# Nanobody variants against a Pseudomonas RICIN domain-containing protein

The target is a RICIN domain-containing protein from Pseudomonas, possibly a single domain of it.

Target sequence: MKPLKKFSDVPGPSVIIPEGVYKIYTHLTNINLISMTLTGAPPIVNLWHENTEPQSKWRITYEEKYEAHLIYNERAPSKSLFVADYSDVFVEKRPIIYRPPHFWAFKSAGDKDVYFIESMHNFHVLDVNGSNMADGTRIIAWPYKGSANQKFKLVRV

Starting nanobody, numbered sequentially like the target: QVQLVESGGALVQPGGSLRLSCAASGFTFPDYVMRWYRQAPGKEREWVAAIYPGDGRTTYEDSVKGRFTISRDDARNTVYLQMNSLKPEDTAVYYCAAREGRVIGGVLRLGDSDHWGQGTQVTVSS

The predicted pose of the binder on its target:
Amino acid sequence: MKPLKKFSDVPGPSVIIPEGVYKIYTHLTNINLISMTLTGAPPIVNLWHENTEPQSKWRITYEEKYEAHLIYNERAPSKSLFVADYSDVFVEKRPIIYRPPHFWAFKSAGDKDVYFIESMHNFHVLDVNGSNMADGTRIIAWPYKGSANQKFKLVRV
Amino acid sequence: QVQLVESGGALVQPGGSLRLSCAASGFTFPDYVMRWYRQAPGKEREWVAAIYPGDGRTTYEDSVKGRFTISRDDARNTVYLQMNSLKPEDTAVYYCAAREGRVIGGVLRLGDSDHWGQGTQVTVSS
């Protein structure tokens, strides 16, 4: 364990999401969802209008050993959501060993099924960049502010 | 006020069996995720098994699957770890841990911190 560990400032409580496949909607609208791009190496995540495509569906699993979640994309089932550097969010193959950038905590944001989705790497949360509701708006990982663009509603499919 | 006391650790030969107990007091047992961890000398503590509140679902670390069974007796406020086919690599201090967990709206909401017992020594040696 590293001597200096940044602590989370994201309020709880922490939850364990039932394993399954979900659509993940921004709480800004409750109808726009996050979706993996079909291109890019690695692909990124954008806000997009409602649809039923596999790249817009996420398999959430919980790893008891690490007490954290993985968020896999259904179009690319071996690839999971991760944070790179300060704020960049990508979808890439999970390494065999524990790598905090691929692991996430879900913290209740007050409303039913609405969460902050927190990186175990740097404790940033998923964030709709600039609160922009347009298709193609990048999803980033940003310091906790508690604003609506950092809240996401999970709907099991 | 929450207390966890492990017992049942012993010296046992390879291939043997042992049952550990974790007696809990100071809380309503069914509302907790109960876990076993172990720590070998010079190594970091590692998760072994968990049992969830509600449906009693269990999960295990890969190296113990099929050999270890976690169970709980809500009436006695006790969690057990049945360890079969023991190997020298299972030698460790075994710890019981508890974290509040309630199923609300279909999700398990966790409390802020774990409660830990003091541990019980298991030694597997010929």

All structures and binding outcomes here are computed predictions, not experimental measurements.

## CDR3 and CDR2 against the target

The first variant carries V107M in CDR3, and predicted affinity decreases sharply. In the starting design, V107 only grazes target I16, P18 and Y115. With the longer, more flexible methionine, the model cannot place the nanobody reliably, so the contacts offer no explanation. The starting design remains the template, the best design so far and the basis for the next variant.

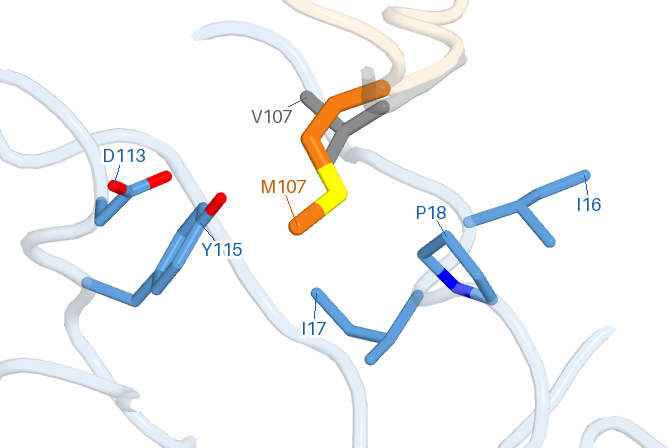
V107M near target I16, P18 and Y115, with the old side chain in gray, the new one in orange and target residues in blue. These views use one predicted model apiece and draw its polar contacts as dashes; the text counts only contacts that most of the models share.

With Y52N in CDR2, computed binding goes far down. The tyrosine lies against E64, in a target helix, and hydrogen-bonds to it. The variant yields no dependable complex. Asparagine can also donate a hydrogen bond, but it probably lacks the reach and broad surface of the ring. Y52 stays.

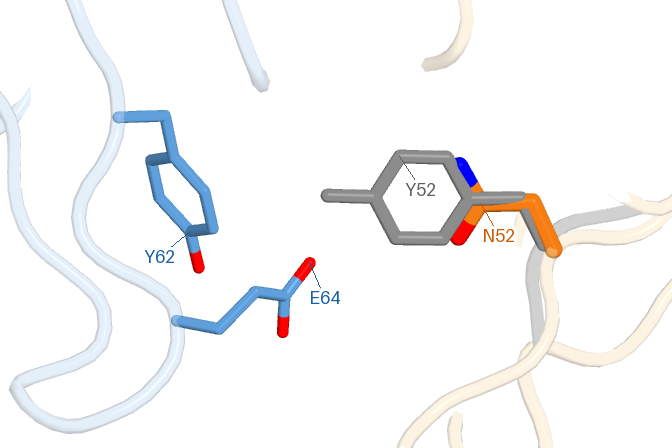
Y52N laid onto the template's pose, with target Y62 and E64.

## CDR3 along the target strand

R109Y is expected to enhance affinity greatly. The arginine rests on target P13 and V15, making no salt bridge with the target. Tyrosine keeps both contacts and also reaches target S108. A flat ring plausibly covers this mostly nonpolar patch better than a flexible, charged side chain does. This variant becomes the template.

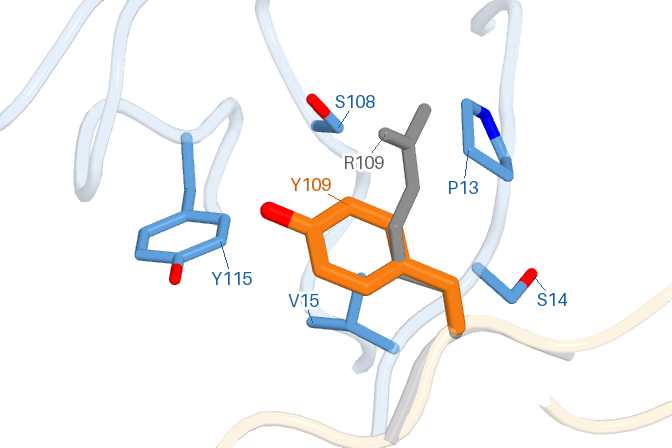
R109Y with target P13, V15 and S108.

The V107I variant is much less likely to bind, by the model. In the current template, V107 sits against target V15. Isoleucine retains that contact and adds target P18, so the contacts alone do not explain the loss. There may be too little room for even one extra carbon. Valine is kept.

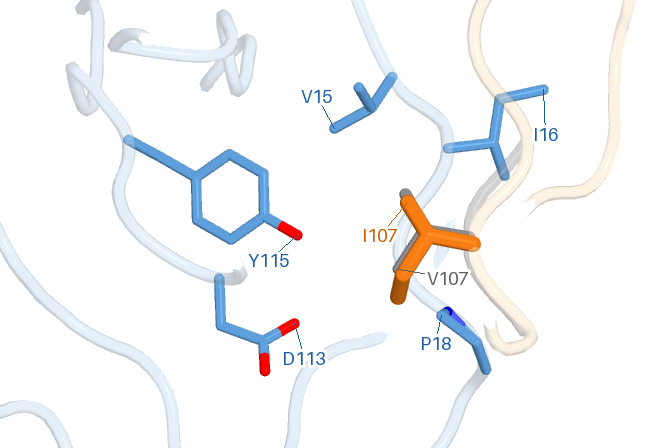
V107I beside target V15, I16 and P18.

V107W sends computed binding steeply down. Valine's contact with target V15 gives way to a complex too uncertain to interpret. Tryptophan is far bulkier than methionine or isoleucine, and the results together suggest a size limit at this position. The template is unchanged.

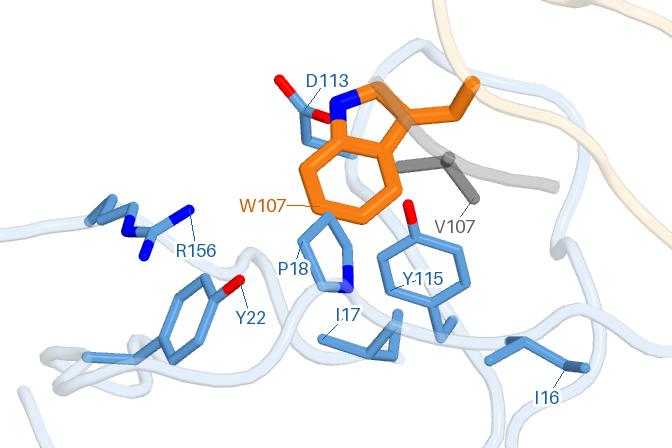
V107W superimposed on the template's pose, with target P18, Y22, Y115 and R156.

For L110R, predicted affinity decreases. L110 forms a backbone-to-backbone hydrogen bond with target S14 and nestles against S14 and I16. Arginine preserves the backbone bond and the I16 contact, adding a hydrogen bond to target Y62 and a salt bridge to target E67. Binder R99 also pairs with E67. However, the close fit against S14 is lost, and the new polar contacts may not repay the cost of stripping water from charged groups. Leucine stays.

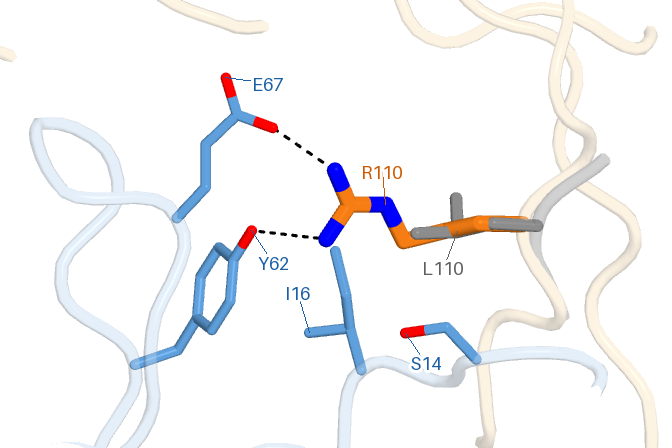
L110R among target S14, I16, Y62 and E67.

V107L is expected to reduce affinity. Like isoleucine, leucine touches target P18 as well as V15, and elsewhere binder R99 gains a salt bridge with target E67. The decline is milder than with isoleucine, but it again suggests that a larger side chain fits poorly here. The substitution is dropped.

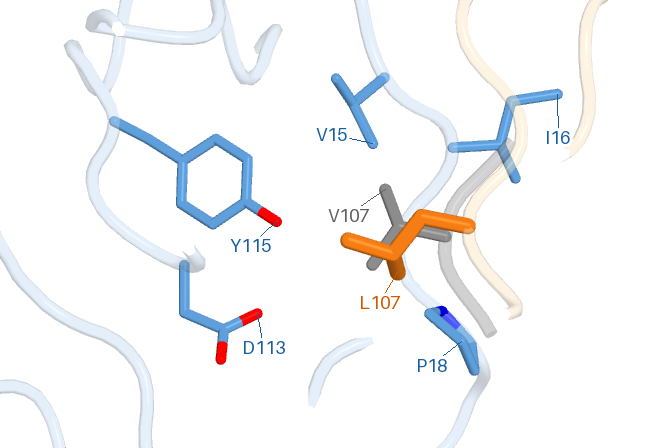
V107L beside target V15, P18 and Y115.

## CDR2 and the target's glutamates

With T59K, predicted affinity increases. Threonine simply leans on target E64. Lysine maintains that contact while forming a salt bridge with E19, in a target loop, and a hydrogen bond to the backbone of target Y62. Its length and positive tip appear to suit this acidic region, and unlike L110R it gives up none of the old residue's contacts. T59K joins R109Y in the template.

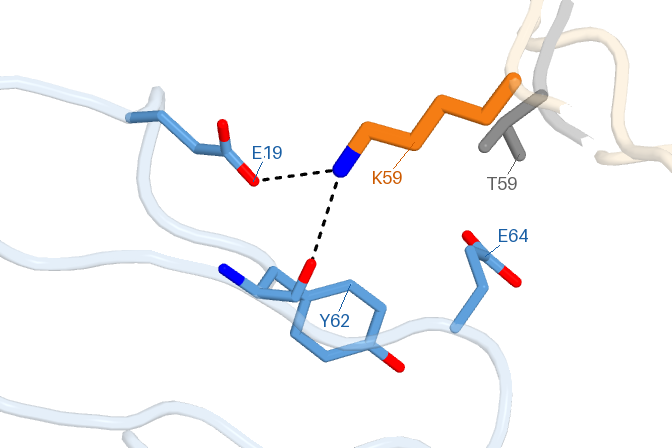
T59K with target E19, Y62 and E64.

## The CDR3 segment from 106 to 110

Computed binding goes up with L108I. Both residues lie against target I16 and share a backbone hydrogen bond with it, so the visible differences are elsewhere. Binder Y52 now touches target I16, and binder V107 reaches target P18. Binder Y109 leaves target P13 and regains S108, a contact that comes and goes between models. Isoleucine branches at its beta carbon and favors an extended backbone, which may help settle CDR3 along the target strand. L108I is carried forward.

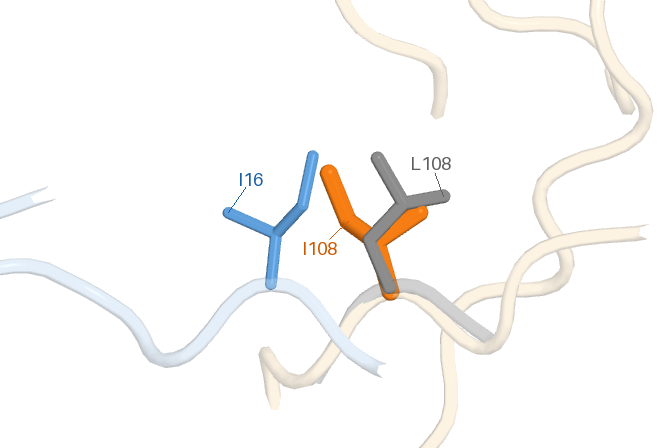
L108I against target I16.

L110A makes the nanobody far less likely to bind, by the model. Alanine keeps the backbone hydrogen bond to target S14 but loses leucine's snug contacts with S14 and I16. Binder Y52 also loses touch with I16. The backbone bond seems insufficient without a sizeable side chain covering the strand, and the template retains L110.

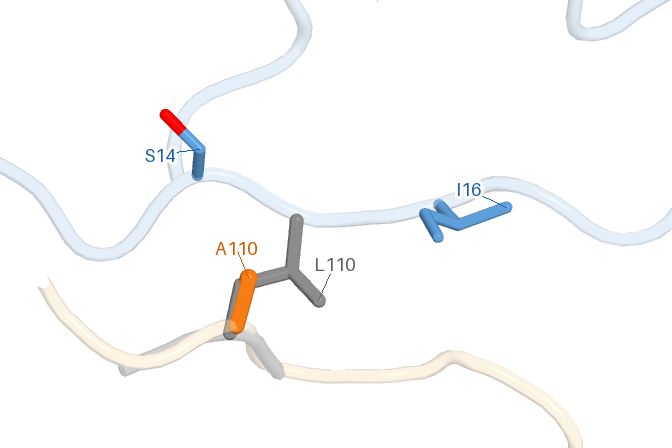
L110A with target S14 and I16.

Y109L brings a large decrease in predicted affinity. Tyrosine spans target V15 and S108, whereas leucine meets P13 and V15, as the original arginine did. Since both arginine and leucine fare much worse, tyrosine's advantage probably comes from its shape or its hydroxyl group, beyond merely being uncharged. Y109 remains.

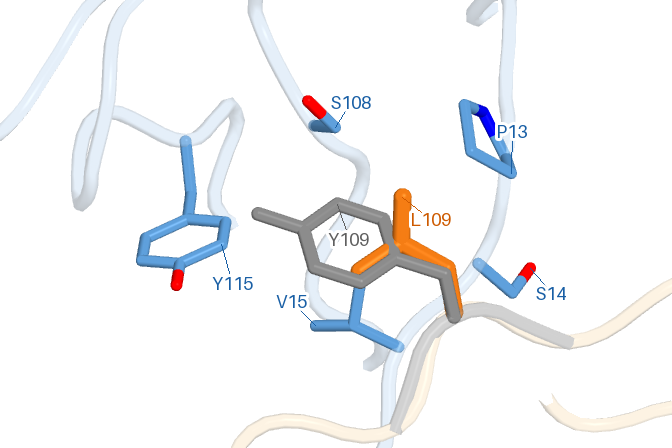
Y109L near target P13, V15 and S108.

V107T leaves computed binding about the same. Valine contacts target V15 and P18, while threonine keeps V15 and trades P18 for a hydrogen bond to target Y115. The two side chains are nearly identical in shape, which suggests that size matters more here than strict hydrophobicity. With no clear gain, the template keeps valine.

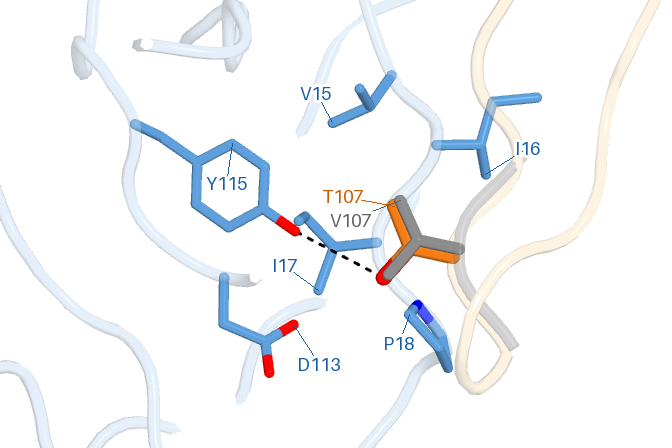
V107T with target V15, P18 and Y115.

V107L, now made on the template containing K59 and I108, is expected to reduce affinity greatly. Leucine touches target V15 and P18 just as valine does. Binder Y109 shifts from target S108 to P13, and binder R99 again gains a salt bridge with target E67. The extra bulk may disturb how the neighboring residues sit. Valine stays, and the larger penalty this time suggests that a substitution's cost depends on the surrounding sequence.

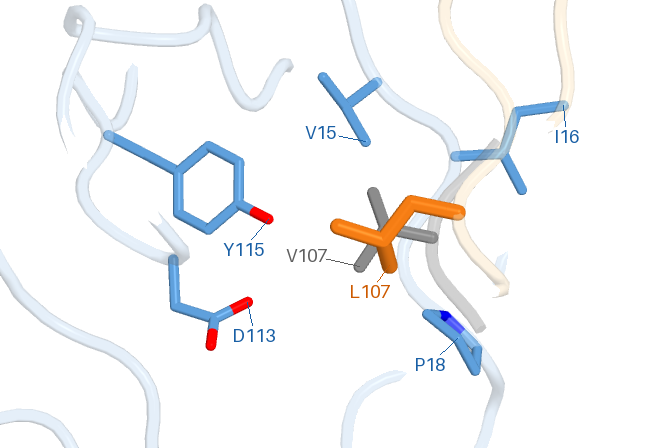
V107L near target V15, I16 and P18.

Predicted affinity is essentially unchanged by G106S. Glycine makes only glancing contact with target P18, and serine just brushes I16 and P18. Binder Y109 also picks up target P13, to no evident benefit. Position 106 appears to lie at the rim of the interface, where a small side chain makes little difference. Glycine is retained.

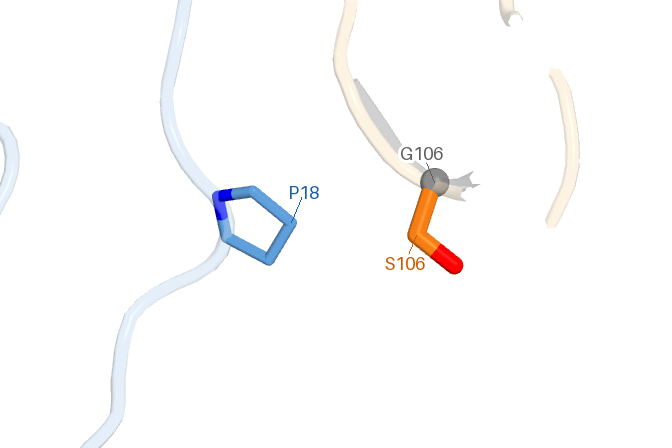
G106S next to target P18.

With I108F, computed binding goes down sharply. Phenylalanine keeps both the backbone hydrogen bond and the close contact with target I16. At target E64, binder K59 gains a salt bridge while binder A50 loses contact. These changes do not clearly account for so large a drop, though the ring may be too bulky where leucine and isoleucine fit. I108 stays.

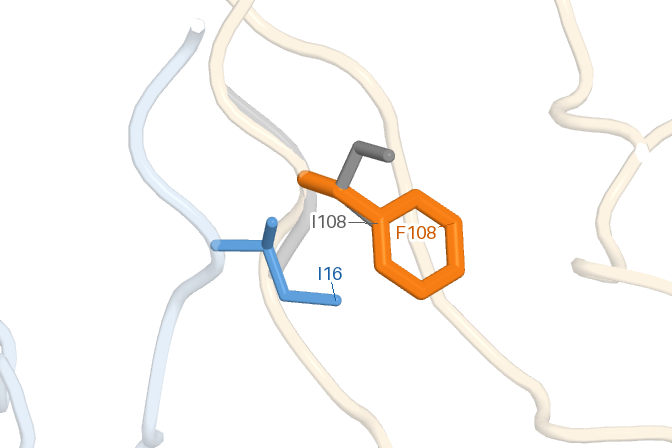
I108F against target I16.

## The interface as a whole

The best design overall is T59K+L108I+R109Y, with a predicted affinity far above that of the starting nanobody.

Final sequence: QVQLVESGGALVQPGGSLRLSCAASGFTFPDYVMRWYRQAPGKEREWVAAIYPGDGRTKYEDSVKGRFTISRDDARNTVYLQMNSLKPEDTAVYYCAAREGRVIGGVIYLGDSDHWGQGTQVTVSS

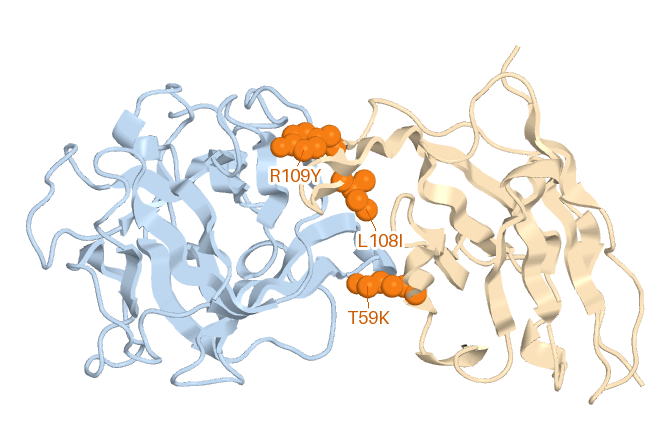
The final complex, with the target in pale blue, the nanobody in pale orange and the side chains that differ from the start as orange spheres.

The predictions favor a CDR3 that runs along the target strand from S14 to I16, with backbone hydrogen bonds from binder positions 108 and 110. Position 107 does best with a compact, beta-branched residue, either valine or threonine. Position 108 prefers isoleucine to leucine against target I16. Tyrosine is favored at 109, across target V15 and S108, and leucine at 110, over target S14 and I16. Position 106 accepts glycine or serine.

At the target's acidic patch, the models favor positive charges and side chains long enough to donate hydrogen bonds. In the final complex, binder R35 forms a salt bridge with target E64, and binder Y52 hydrogen-bonds to the same glutamate. Binder W47 and A50 also rest against it. Binder R57 and K59 both pair with target E19.

The predictions argue against side chains larger than valine at 107, phenylalanine at 108, alanine or arginine at 110, and giving up the tyrosine at 52 or 109. Extra contacts are an unreliable guide, since several variants gain a salt bridge yet lose predicted affinity. Along the target strand, side-chain size and shape appear to matter most, while added positive charge is favored at position 59, facing target E19.